# A nanobody against a Bacillota protein tyrosine/serine phosphatase

A lysine on a helix is the landmark of this site on a protein tyrosine/serine phosphatase from Bacillota. In the starting model, nanobody side chains met it with charge, hydrogen bonding and packing, while others lay against a hydrophobic patch and a group of arginines.

Target sequence: MGKIYLEGADNTRDLGGLKTTEGAVIKDKQLIRSNRLSRITQKDKILLETEYHLQKILDLRTPMEVEQEPDLEVAGAVYENIPFFMESMVGVSREQETRKQMLHMEEFPEMSDIYKMMIKEEFCRKQISQAVREIMNTKNGAVLWHCTEGKDRCGLLSATILFLLDVSEDDVMEDYLKTNKAAITRVEKLKKKLHLAGLHREKIEKIEGYFVAKEEFLNAALKTMKEEYGSINQFMIKGLNISMQQKEDFKQKVLE

Starting nanobody: QVKLEESGGGLVQAGGSLRLSCAASGSMSYFISAGWFRQAPGKEREFVADILFTGGYAYYADSVKGRFTIYRDNYKNTVYLQMNSLKPEDTAVYYCNAADSDTGDSYWGQGTQVTVSS

In silico complex, binder last:
């Protein structure tokens, strides 16, 4: 199934059609991942409402991101903001950002460390668990989850949902990397600006990591799950407090 | 359409300072970056500074490193260029430039004149 063509969001796709390791297939029009919905058009709203029967929108963005660019409403869908982290946890609070800029600090966090933090921090796990529960409990239509670009927070949640449904690591990684198709032109133009400014290749690659999905980023989260909990499955049970009954009920709902 | 409006230009003596502002008519989250280019009479437009809104990373042309600072105010939809230790060769029209978060296409302001006298 795959890409959903919206006029106002370029990284929206249906997870329907992905196969589990036992050969089951995720139903279409149930599980949707996206970038932000702040620019969707009236045509997009009607499509989500009437073709997908969108029931719930989970916004994983920080309160500051939501305030700066609020989602537009989709008729019939309940909106919930479940921020995966706060600005201060990643060093991007207003005060911290202003200080770094005024002092010409070139320091910014490695993207892999942000993925590790989302697994290690109790607050982040609590928010991920809440998002997973909302997804598992949505009935009679689709649930859509998003962050700003649909890459990191959205990608980690998508991976978690796919693992819960017993999709293989290789297929989860393949889905995660599909985000890069939406970013190609924007990233190429950014890289030209960085080269014009005289930055070395290594610095440009580090900066590029903020705008593209890389296998190493998701693997940092997966490795942390395995190290802290023994396995991805144990992370979902103990780290996210998801019972085997909840998992089986979810699989019965969304697999065919 | 989002519009960019520059302000803060003017006449200043060498060694002096100015602060340029670039305000967007909409949300700055519409962009992945915003920054400044400049154009002296008879010369091509050249890069000065840019700030990436993800992570707050700023980068500069070599000719202005250490003298200019770019930063943004998340609440005011405004990007600033603090220009210190100004030299006569900094004299130019300064243009705000922002890159669309979806396409990467450039949006340009109307420009503000900076004149540095010796």

Structures and outcomes here were computed rather than measured, with each effect resting on how a predicted interface scored. Numbering runs sequentially along each chain and follows no antibody scheme.

## CDR2 and CDR3 on either side of the lysine

The first step, Y to S at position 59, scored far below the starting design. This CDR2 tyrosine had rested against target L194, A197 and L199, and with serine the nanobody could not be placed reliably. A small polar side chain probably left that hydrophobic surface uncovered.

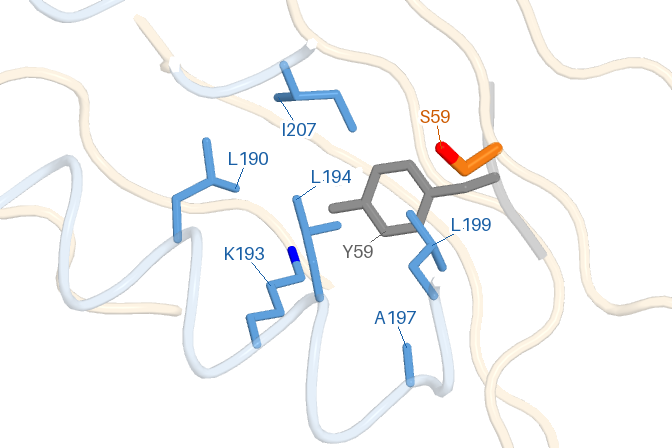
Y to S at position 59 near target L194, A197 and L199, with the old side chain gray, the new one orange and target residues blue. These views use one predicted model apiece and draw its polar contacts as dashes; a bond that most other predictions lack is treated as absent in the text.

Pairing D to G at position 100 with G to A at position 104 left predicted binding about the same, so the start remained the running best. In CDR3, position 100 gave up its salt bridge to target R39, while A104 gained packing against target T185 and a backbone hydrogen bond to K189. With other contacts also coming and going, gains and losses may have cancelled.

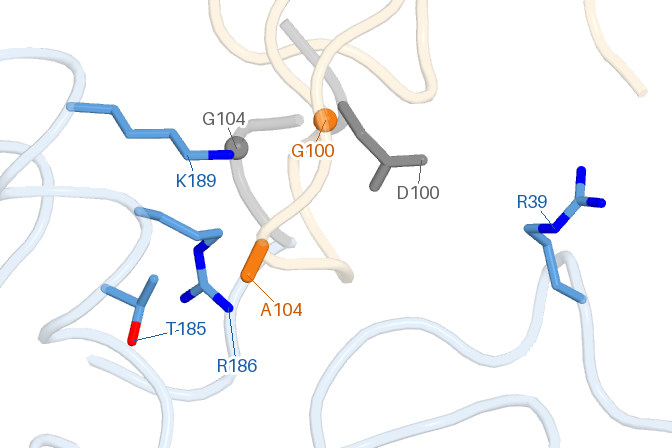
D to G at position 100 and G to A at position 104, with target R39, T185, R186 and K189.

## CDR1 and the target's arginines

Y to L at position 30, together with S to I at position 33, was computed to be strongly unfavorable. Binder Y30 had leaned on target R39 and hydrogen bonded to it through the backbone, while S33 grazed target K193. The variant had no dependable pose, and neither mutation can be blamed alone.

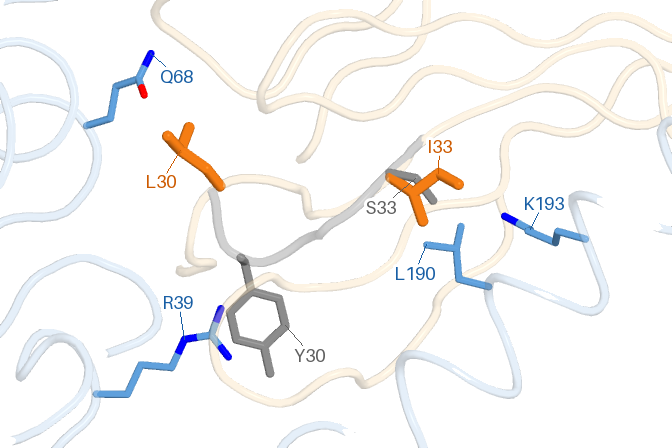
Y to L at position 30 and S to I at position 33, overlaid on the earlier pose near target R39 and K193.

With Y to D at position 30, the nanobody was expected to be a weaker binder than the running best. An acid beside target R39 might seem a natural match, but the binding geometry became uncertain. Packing of the ring against the arginine may have mattered more than an added charge.

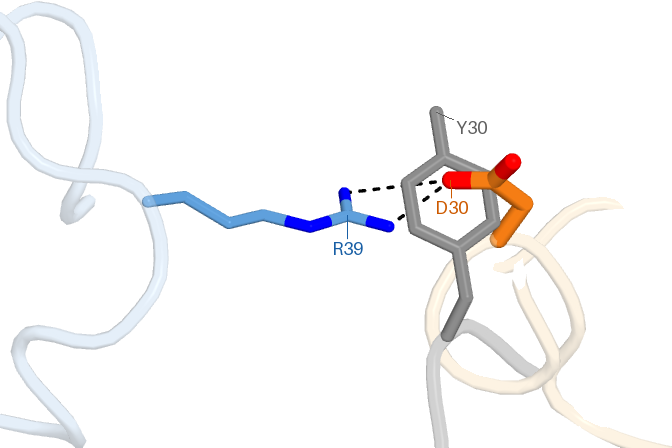
Y to D at position 30 beside target R39.

## The helical face under the CDRs

D to E at position 50 was predicted to bind much more weakly. Binder D50 had formed a salt bridge with target K193, and the variant found no convincing placement. Since glutamate keeps the charge, its extra length was the likely problem.

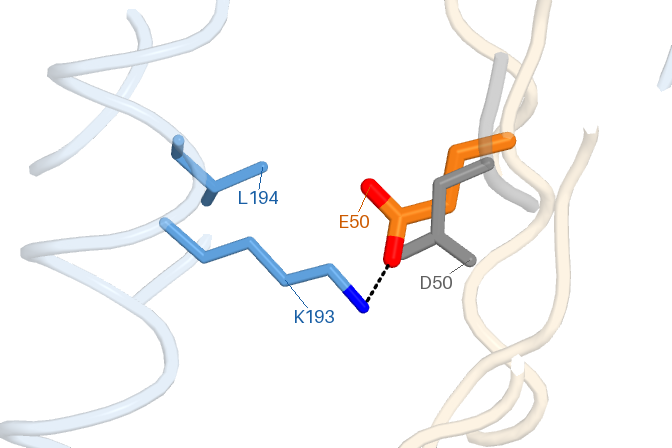
D to E at position 50 beside target K193 and L194.

The next step, Y to K at position 57, scored far below the running best. The tyrosine had nestled among target E106, F108, L199 and I207. Lysine could in principle pair with the glutamate, but no reliable complex emerged, suggesting that this largely nonpolar pocket preferred a ring.

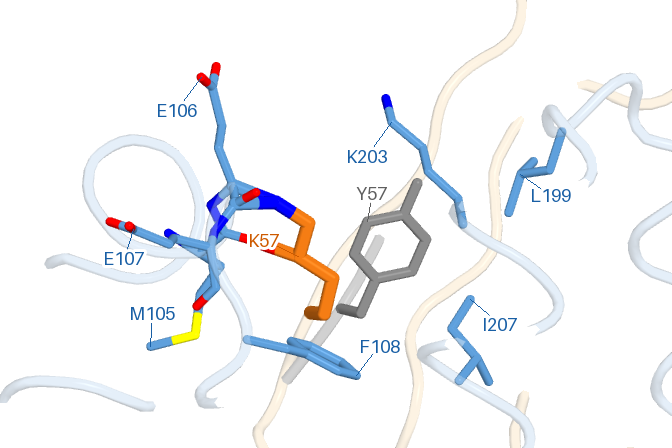
Y to K at position 57 among target E106, F108, L199 and I207.

Combining F to Q at position 31 with L to Y at position 52 was computed to be unfavorable. Binder F31 had made no consistent target contact, and L52 had only brushed target L190 and I207. The new pose was uncertain, so crowding by tyrosine and lost support for CDR1 both remain guesses.

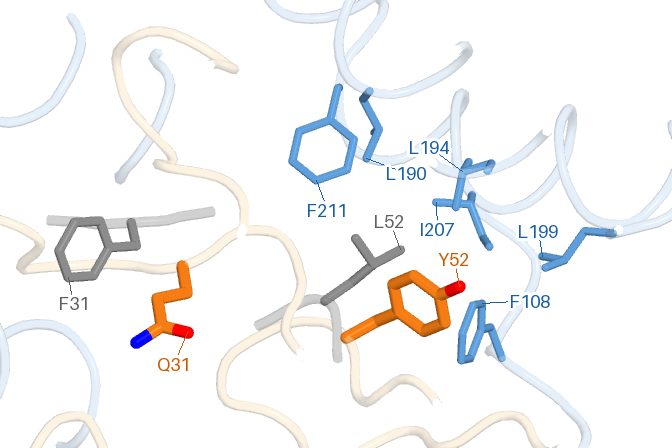
F to Q at position 31 and L to Y at position 52, with target L190, I207 and F211.

M to L at position 28 plus I to Q at position 32 scored above the start and became the running best. Position 28 had no lasting contact before or after. Binder I32 had packed against target R186, whereas Q32 lightly touched R186, L190 and F211, and binder S101 lost its backbone hydrogen bond to R186. These contacts do not explain the gain, and neither mutation was tried alone.

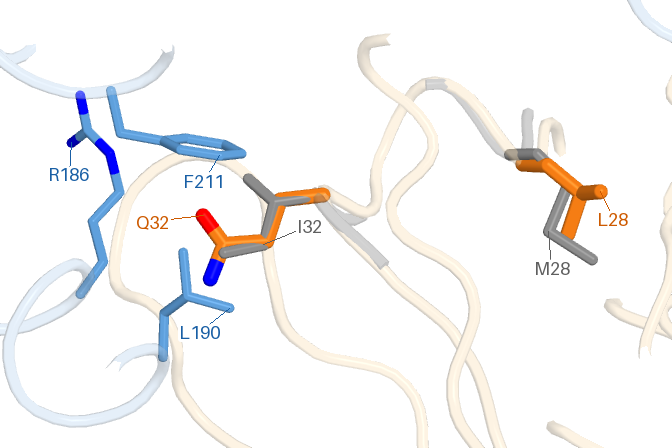
M to L at position 28 and I to Q at position 32, with target R186, L190 and F211.

## Around target K193

On that background, A to Y at position 99 gave what was expected to be a much weaker binder. The CDR3 alanine had just reached target K193, and the tyrosine variant lacked a trustworthy pose. A large, rigid ring may not have fitted against the helix.

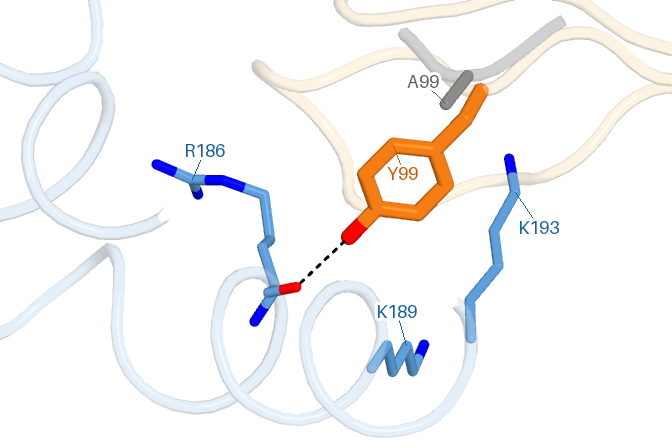
A to Y at position 99 near target R186, K189 and K193.

D to E at position 50, now made in the updated running best, scored below it. This time the salt bridge to target K193 survived, but the nanobody shifted. Binder Y57 and Y59 picked up packing, while CDR1 lost contacts with target R39, Q68 and E69. The longer side chain apparently kept its partner at the cost of the fit elsewhere.

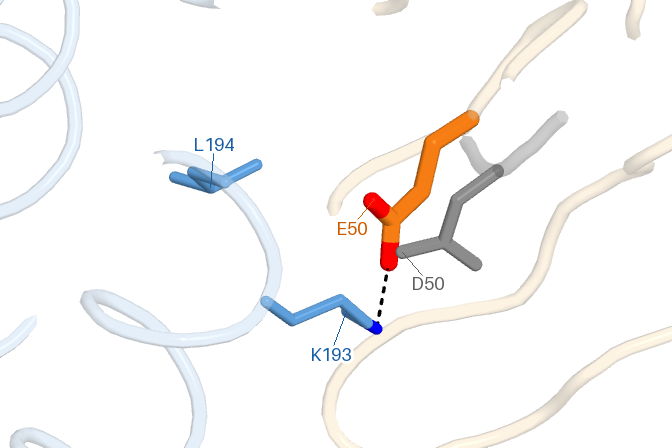
D to E at position 50, with target K193 and L194.

## The CDR2 tip and the aromatic patch

G to N at position 55 was predicted to bind more tightly and was carried forward. Glycine's backbone hydrogen bond to target K100 gave way to asparagine packing against target F108 and Y210. Binder Q32 also settled against target F211, and L52 traded target L190 for I207, though some other packing was lost. Covering aromatic surface that glycine could not reach plausibly helped.

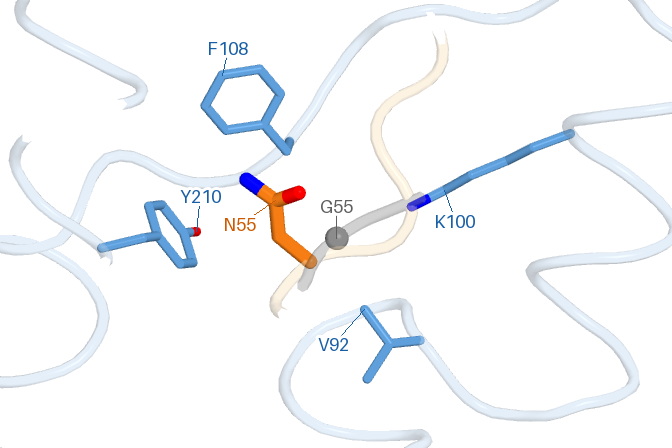
G to N at position 55 near target K100, F108 and Y210.

Mutating Y to R at position 57 was computed to be highly unfavorable. The tyrosine had been touching target E106, F108, L199, K203 and I207, and arginine left the complex poorly defined. As with lysine, a flexible cation seemed a poor substitute for the ring.

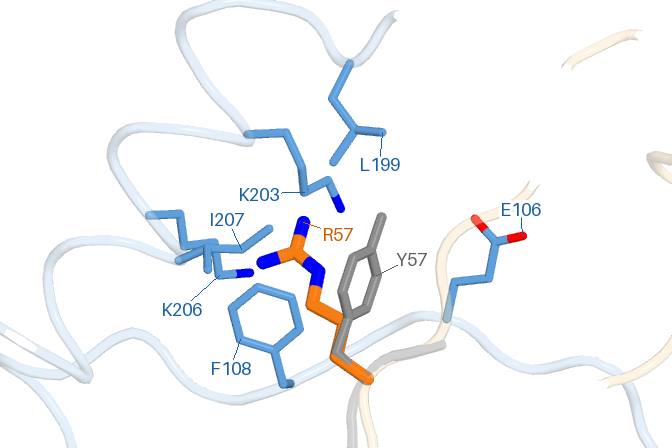
Y to R at position 57, overlaid on the earlier pose among target E106, F108, L199, K203 and I207.

## CDR3 and CDR1 along the lysine's helix

A to I at position 99 scored above the running best and replaced it. Where alanine had only skimmed target K193, isoleucine packed against K189, L190 and K193. Binder Q32 gained a hydrogen bond to the backbone of target R186 and packing against L190, although binder S27 and S29 lost their hydrogen bonds. Given the tyrosine result, this space seemed to suit a medium aliphatic group lying along the leucine and the lysines' hydrocarbon stems.

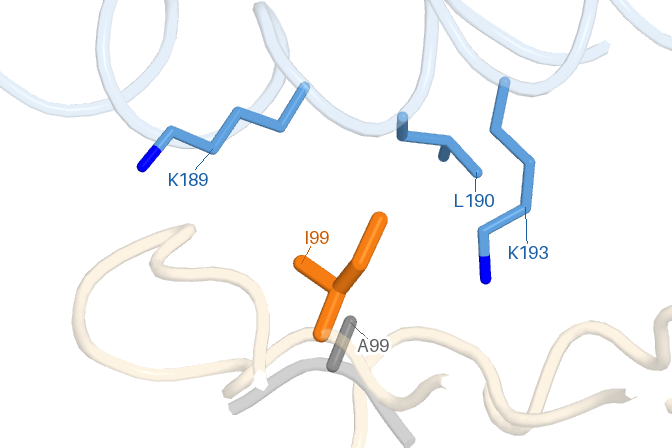
A to I at position 99 beside target K189, L190 and K193.

A variant with Q to G at position 32 and T to Y at position 103 was predicted to bind far more weakly. Binder Q32 had engaged target R186, L190 and F211, while T103 had scarcely reached R186. No dependable pose remained, and the cause could have been the missing glutamine, the added bulk or both.

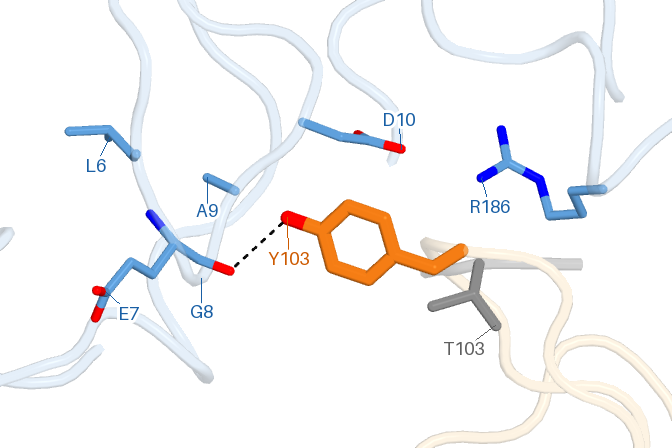
T to Y at position 103 near target D10 and R186.

## The whole interface

The best design overall scored far above the start. It carried M to L at position 28, I to Q at position 32, G to N at position 55 and A to I at position 99.

Final nanobody: QVKLEESGGGLVQAGGSLRLSCAASGSLSYFQSAGWFRQAPGKEREFVADILFTNGYAYYADSVKGRFTIYRDNYKNTVYLQMNSLKPEDTAVYYCNAIDSDTGDSYWGQGTQVTVSS

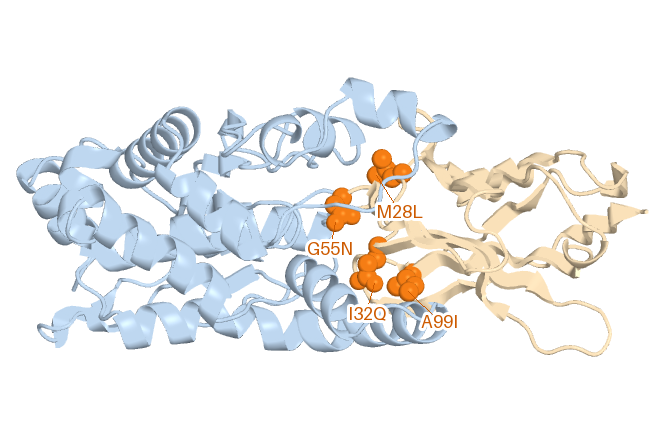
The final complex, with the target pale blue, the binder pale orange and side chains that differ from the start as orange spheres.

The predictions favored surrounding target K193 with a short acid at binder position 50, an aliphatic side chain at 99, and hydrogen bonds from S33 and N97. On the hydrophobic patch they favored tyrosines at binder positions 57 and 59, with N55 against target F108 and Y210. Binder Q32 combined hydrogen bonding with packing, though its benefit was never isolated. The CDR3 acids D100, D102 and D105 complemented the basic patch of target R36, R39 and K189, although D100 was dispensable in one paired mutation.

The changes to avoid, by these predictions, were a longer acid at binder position 50, a cation at 57, serine at 59, aspartate at 30 and tyrosine at 99.